Mutating a minibinder against Pasteurella multocida PM1869

The target was the UPF0301 protein PM1869 from Pasteurella multocida.

Target sequence: MMELQDHFLIAMPQMEDDYFAHSVVYICEHNDQGTMGLVLNQPTDLSIAELCAKMNFMMKTDRTYGNDLVLAGGPVNIERGFILHTKTAQTFKHSYKVTDQLSLTTSADIIDTFGTAQAPEKYLVALGCASWTVNQLESEIANNDWLVVPANNRILFDVPYEDRWLEANLLLGIQHHNFAHQAGHC

Starting binder sequence: QRPFGNMPVLSPSKDEILHVVQFANLLDDGKLDEEKLKKFTEEAEKFSPEFVKYFKEFVKEKLQ

Structure prediction before any mutation:
């Protein structure tokens, strides 16, 4: 089985699907039931602070919200929040461990930590997700719809939304160079 | 290469997003009554056709 969890999918420039054109997708879960990911470079005009205020979660503080935007994570379940975040001391009600350092949480209890010392060090908030049925993503990769590269936290959390597609392509170029250098000269 | 069967809402506005999120929250909290359902459904009609179709299918699915 191809291991795709914790990878970026980079939409090929000729991608015909309007939703996924020029997208970068982070794969949160990949198993024999299918694949789920979050589009990283389609921000909404809704800030995380604004979402929290409108949904009557905790009172807004100045400390940790910033002006980060909620991402349109994909066309499926656009009413559901998906929070990709760094490891925390507490566990959340509905949380899935993506890597040793990253978890995906879909329960509202994590939002109550925002603006407090208990918040994850880094996090992103998406509404909706992308989803593939069993073997569908593998078929799309085989048909050159997507390029695949191991993810990194800088592109996930630090690179501006509009730069993520290009930065993921550059990451792929760096890894190709390293592989060719290490693999020898034939 | 479309991972879903229904027409997606490609670029929902902030108001469309908040509309469906607020509806889902009321439903999850057990605070949705017939009057609120009617109001949310009627208010949804003012949004894009793609969102209206999405919202009506979402409501139908959740109330089954």
């Amino acid at each position: 089985m191809m291991e795709l969890q914790d990878h970026f999918l980079i939409a090929m420039p000729q991608m015909e699907d309007d939703y996924f054109a020029h997208s970068v997708v982070y794969i949160c879960e990949h198993n024999d039931q299918g694949t789920m990911g979050l589009v990283l470079n389609q921000p909404t005009d809704l800030s995380i602070a604004e979402l929290c205020a409108k949904m009557n979660f905790m009172m807004k503080t100045d400390r940790t919200y910033g002006n980060d935007l909620v991402l349109a994570g994909g066309p499926v379940n656009i009413e559901r929040g998906f929070i990709l975040h760094t490891k925390t001391a507490q566990t959340f009600k509905h949380s899935y461990k993506v890597t040793d350092q990253l978890s995906l949480t879909t329960s509202a209890d994590i939002i109550d930590t925002f603006g407090t010392a208990q918040a994850p060090e880094k996090y992103l908030v998406a509404l909706g997700c992308a989803s593939w049925t069993v073997n569908q993503l593998e078929s799309e990769i085989a048909n050159n719809d997507w390029l695949v590269v191991p993810a990194n936290n800088r592109i996930l959390f630090d690179v501006p939304y509009e730069d993520r597609w290009l930065e993921a392509n550059l990451l792929l170029g760096i890894q190709h160079h390293n592989f060719a250098h290490q693999a020898g000269h034939c | 290469q479309r991972p879903f069967g229904n027409m997606p809402v490609l670029s929902p506005s902030k108001d469309e997003i908040l509309h469906v999120v607020q509806f889902a929250n009321l439903l999850d909290d057990g605070k949705l009554d017939e009057e609120k359902l009617k109001k949310f459904t009627e208010e949804a009609e003012k949004f894009s056709p793609e969102f209206v179709k999405y919202f009506k299918e979402f409501v139908k699915e959740k109330l089954q």

All structures and binding effects here were computed rather than measured, so read them as predictions.

Trial 1 made R2L+A24D in the starting binder. R2, in a loop, grazed target D17, Q136 and E140, while A24, in helix 1, rested against target E79. The pair was predicted to be strongly deleterious and was dropped. No reliable binding pose emerged. An aspartate beside E79 may have caused charge repulsion, although neither mutation was tested alone.

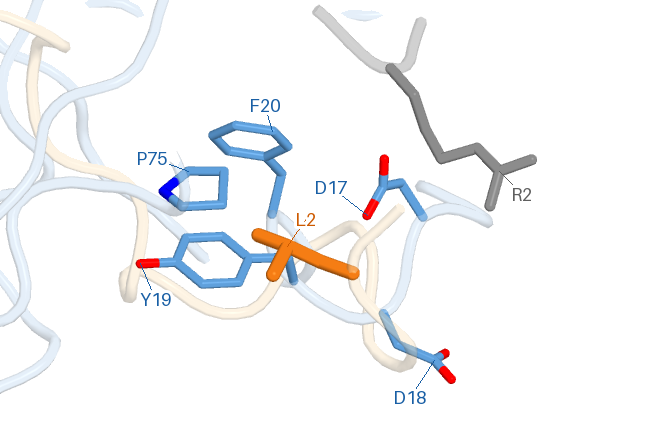
R2L overlaid on the earlier pose near target D17, Y19 and F20, with the old side chain gray, the new one orange and target residues blue. Dashes in these pictures mark polar contacts in a single prediction; some don't hold up in repeat predictions, and the text doesn't count them.

Trial 2 made K14R in helix 1, where the lysine lay against target D45 and L46 and formed a salt bridge with E50. The variant came out behind the starting design in the prediction. It could not be placed confidently on the target. Arginine keeps the positive charge, so the shape of the side chain probably mattered too.

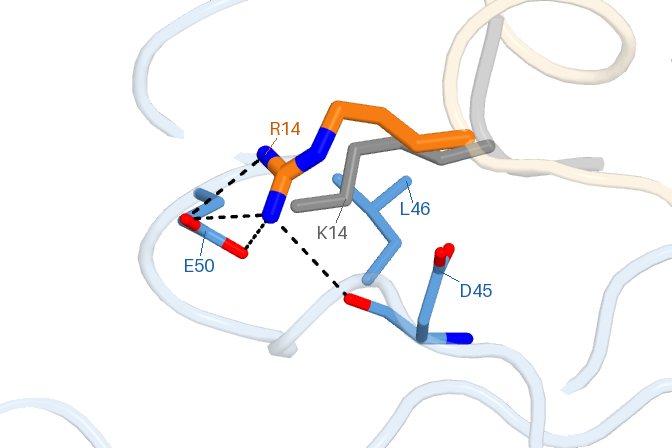
K14R beside target D45, L46 and E50.

Trial 3 introduced V20I at a helix 1 valine that touched target I78 and E79. The modelled interaction got stronger, and this became the best design so far. The isoleucine packed against E79 and gained no new partner, so the contacts did not explain the benefit. Its extra carbon or greater helix propensity may have helped.

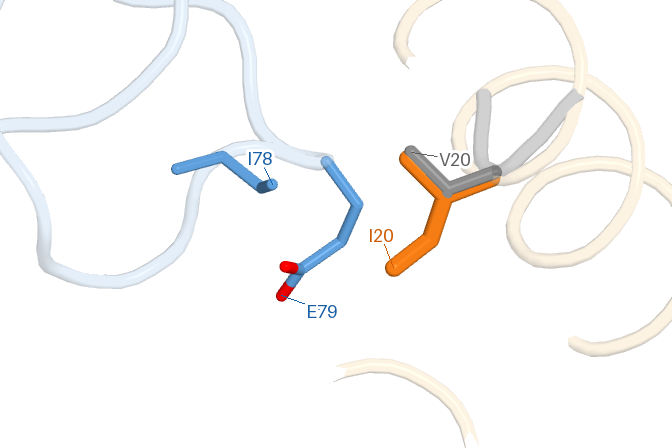
V20I beside target I78 and E79.

Trial 4 added K14S to the V20I design, replacing the lysine that contacted target D45 and L46 and paired with E50. The variant was inferior by the score and was set aside. Serine made a hydrogen bond to D45, but the salt bridge disappeared, as did a contact between binder Q22 and target M55. The new bond apparently could not replace lysine's reach and charge.

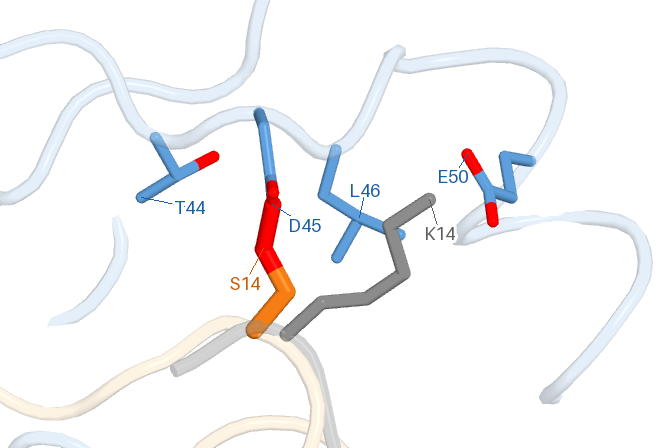
K14S with target T44, D45, L46 and E50.

Trial 5 tested L10F at a loop leucine that leaned on target I78. The modelled interface deteriorated, so leucine stayed. Phenylalanine still touched I78, but the binder shifted on the target, perhaps to accommodate the rigid ring.

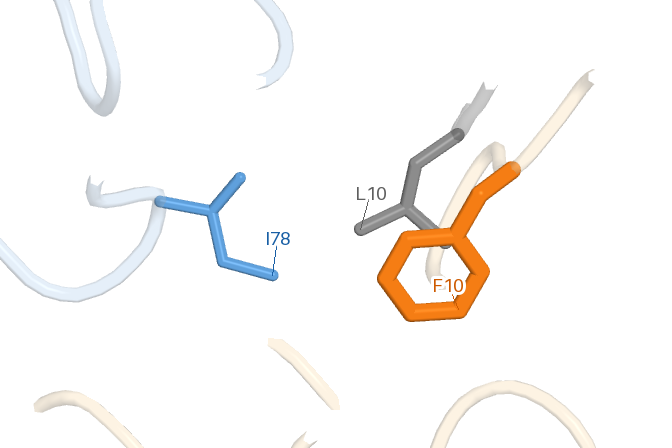
L10F next to target I78.

Trial 6 made F58W in helix 3, where phenylalanine lay against target E79. It came out far behind the V20I design in the prediction. Tryptophan kept that packing and added a hydrogen bond to E79, while binder F4 gained a contact with target P75. These contacts did not explain the loss, a reminder that an added hydrogen bond need not improve a design.

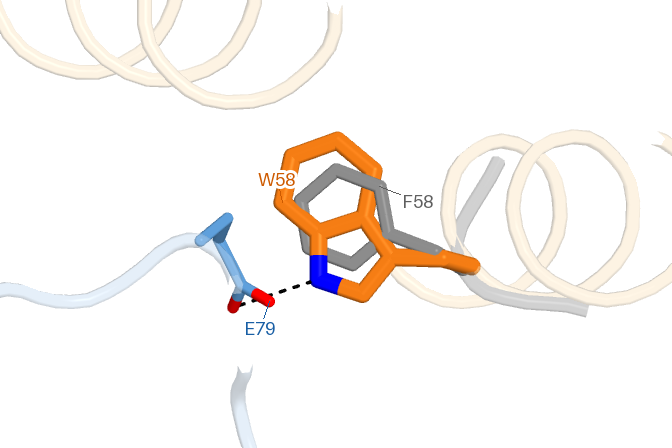
F58W next to target E79.

Trial 7 combined L10M+Y54A. Both original residues touched target I78, and Y54, in helix 3, also formed hydrogen bonds with target E79 and the backbone of N77 and I78. The modelled interaction got much weaker, and both mutations were discarded. The binder had no dependable placement. Losing the tyrosine's ring and hydroxyl was a plausible cause, but this trial could not separate the two changes.

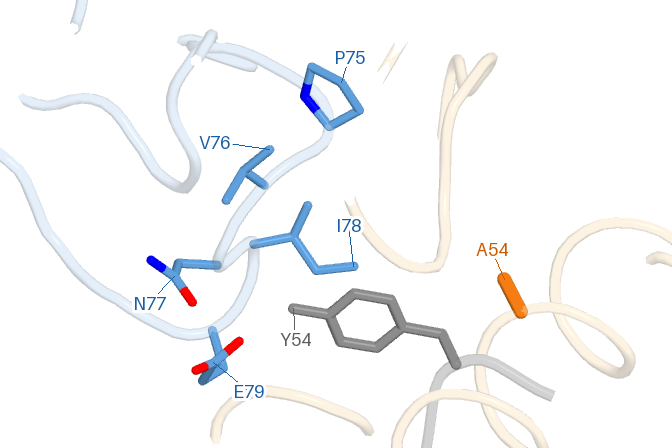
Y54A beside the target loop from P75 to E79.

Trial 8 changed the same tyrosine alone, with Y54V, again replacing its packing and hydrogen bonds along target N77 to E79. The mutation was predicted to be strongly deleterious and was not kept. The complex was again uncertain. Valine was probably too short to reach this target loop, which would also fit the alanine result.

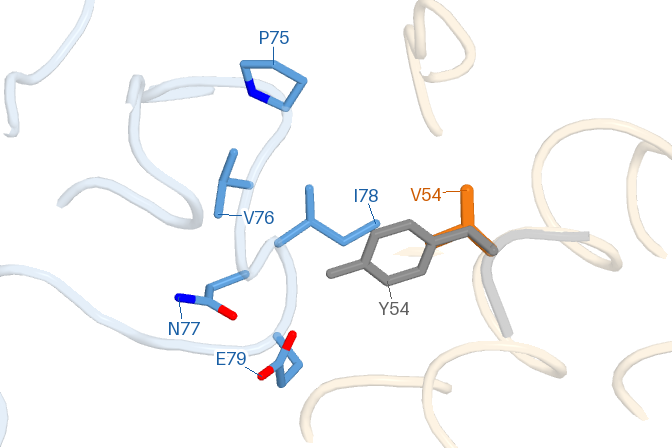
Y54V with target N77, I78 and E79.

Trial 9 introduced P8I at a loop proline that only brushed target P75. The variant was far inferior to the V20I design by the score, and no trustworthy pose was found. So light a contact hardly explained this. Proline restricts the backbone and may have held the binder loop in a useful shape.

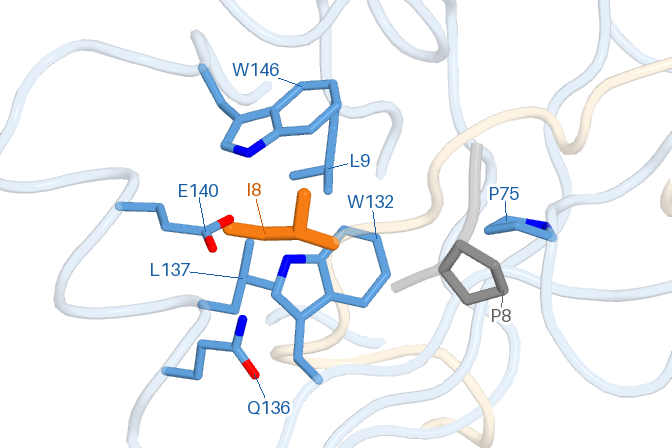
P8I overlaid on the earlier pose near target P75, W132 and Q136.

Trial 10 made F51L in helix 3, where the ring packed against target I78. The modelled interaction got weaker, and F51 was retained. Leucine scarcely reached I78, and although binder V9 gained a contact with target Y19, binder Q22 lost its contact with target M55. The larger ring probably covered the hydrophobic I78 more fully.

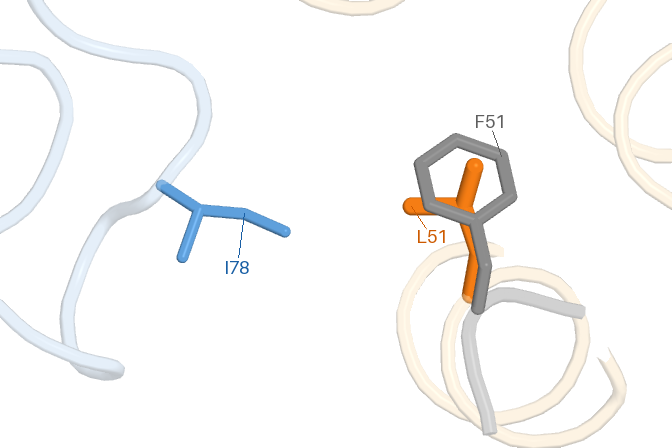
F51L next to target I78.

Trial 11 tested K14M at the lysine that lay along target D45 and L46 and bridged to E50. The variant came out far behind in the prediction and was dropped. Its placement was unreliable. Methionine offers a long chain without a charge, so together with the arginine and serine results, this suggested that the site favored both lysine's charge and its shape.

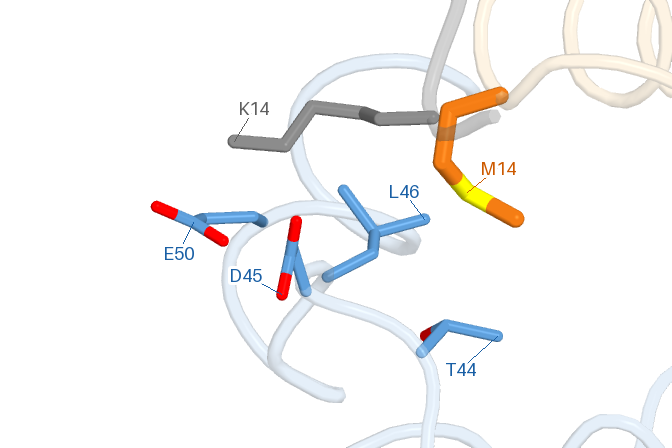
K14M with target T44, D45, L46 and E50.

Trial 12 made I17Y in helix 1, where isoleucine touched target T44. The modelled interface improved greatly, making V20I+I17Y the best design so far. Tyrosine reached target L127 as well as T44, and the pose shifted. Binder Q1 gained contacts with target F20 and W132, and binder V9 with target Y19. Meanwhile, binder Y54 lost its hydrogen bonds to target I78 and E79, and binder Q22 left target M55. The larger ring may have filled space near L127 and reseated the binder favorably enough to outweigh those losses.

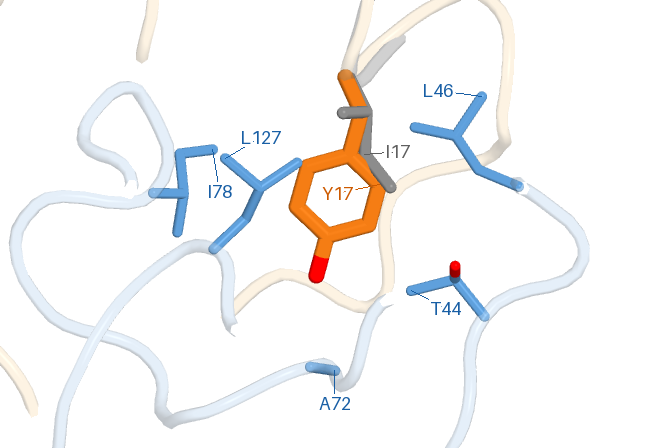
I17Y among target T44, L46, A72, I78 and L127.

Trial 13 added Q22M to this new design, at a helix 1 glutamine in marginal contact with target K54. The mutation was predicted to be strongly deleterious and was rejected. The binder could not be positioned with confidence. The old contact offered little explanation, though a polar side chain may suit the surroundings of K54 better.

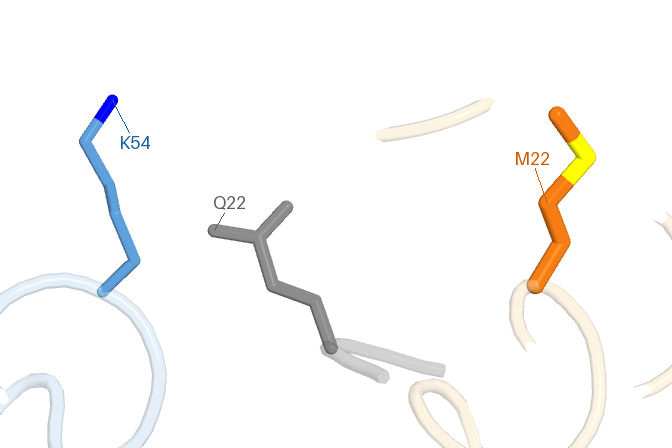
Q22M overlaid on the earlier pose beside target K54.

Trial 14 tested A24S at the helix 1 alanine resting on target E79. The modelled interaction got much weaker, so alanine stayed. No convincing pose remained. Serine, like the aspartate tried earlier, is more polar and less favorable in a helix than alanine, and either property could have disturbed this contact.

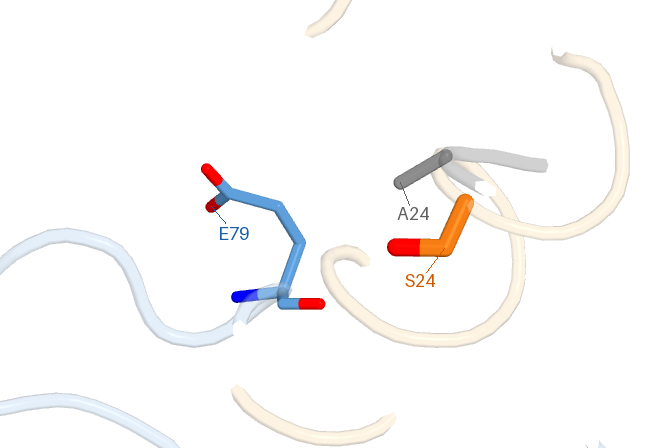
A24S overlaid on the earlier pose beside target E79.

Trial 15 made I20G, removing a side chain that by now touched both target I78 and E79. The variant was far inferior by the score, and I20 was kept. Its binding geometry was unresolved. Glycine probably left a gap and loosened helix 1, consistent with the earlier preference for isoleucine over valine.

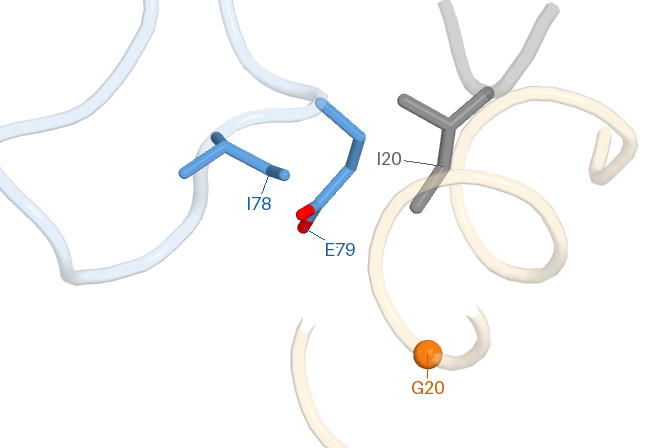
I20G overlaid on the earlier pose beside target I78 and E79.

Trial 16 combined Y54W+F58R in helix 3, where Y54 touched target I78 and F58 touched target E79. The pair came out behind in the prediction and was not carried forward. W54 still met I78, while R58 formed a hydrogen bond with target N77 and a salt bridge with E79. Binder R2, P3 and F4 gained contacts with target D17, Q136 and F20, respectively, as binder Q1 lost target F20 and W132. The cost of stripping water from arginine may have offset its new bonds, but neither mutation was isolated.

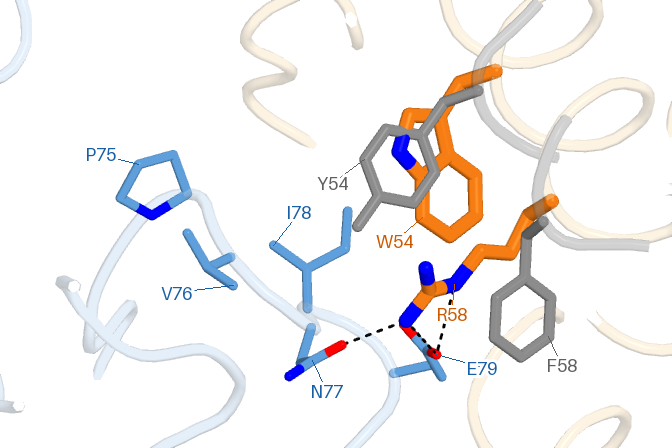
Y54W+F58R beside the target loop from P75 to E79.

Trial 17 combined V9K+S11K in the binder loop. V9 lay against target Y19 and P75, while S11 had no consistent partner. The pair was predicted to be beneficial and was kept. K9 preserved both contacts and added a salt bridge to target D17, and K11 packed against Y19. Lysine's hydrocarbon stem and charged tip probably suited this aromatic and acidic patch, although each mutation's share was unknown.

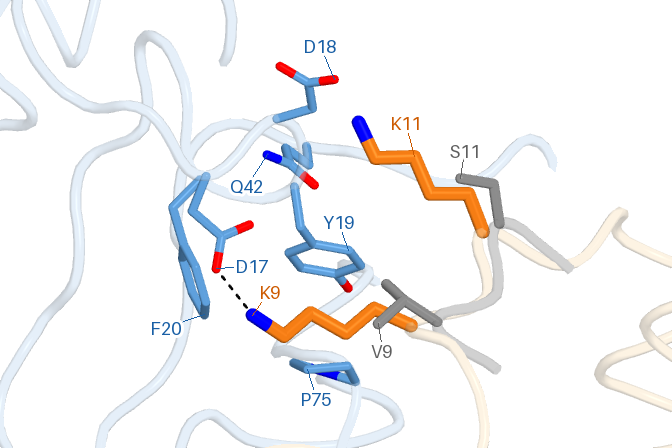
V9K+S11K near target D17, D18, Y19 and P75.

The best design overall carried V9K+S11K+I17Y+V20I. It came out far ahead of the starting binder in the prediction, with a confidently modelled interface.

Final binder sequence: QRPFGNMPKLKPSKDEYLHIVQFANLLDDGKLDEEKLKKFTEEAEKFSPEFVKYFKEFVKEKLQ

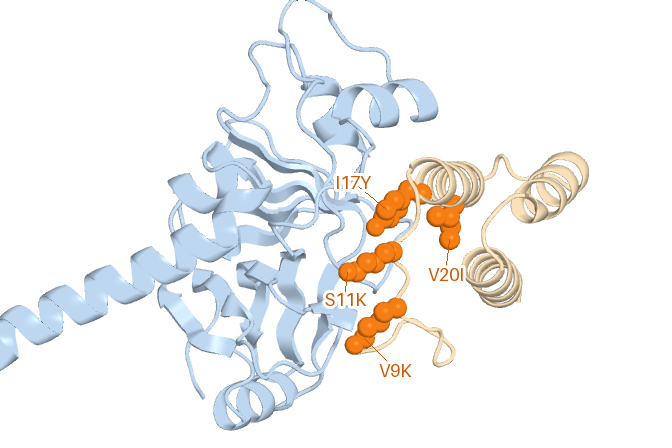
The final complex, with the target pale blue, the binder pale orange and the side chains that differ from the start as orange spheres.

For this target, the predictions favored an interface carried by binder helix 1. That meant tyrosine at position 17 against target T44 and L127, isoleucine at 20 against target I78 and E79, alanine at 24, and lysine at 14 paired with target E50. They also favored glutamine at 22, which in the final model formed a hydrogen bond with the backbone of target K54. Binder L18 and V21 added hydrophobic packing, and binder D28 paired with target R80, but these positions were never varied.

On helix 3, the predictions favored the aromatic F51, Y54 and F58 near target I78 and E79. In the binder loop, they favored keeping P8 and L10 and placing lysines together at 9 and 11, facing target D17 and Y19. They disfavored replacing K14, shrinking positions 20, 51 or 54, making position 24 polar, and enlarging positions 10 or 58. New hydrogen bonds and salt bridges alone were a poor guide, since several losing variants gained them, whereas the one large predicted gain came with broader packing.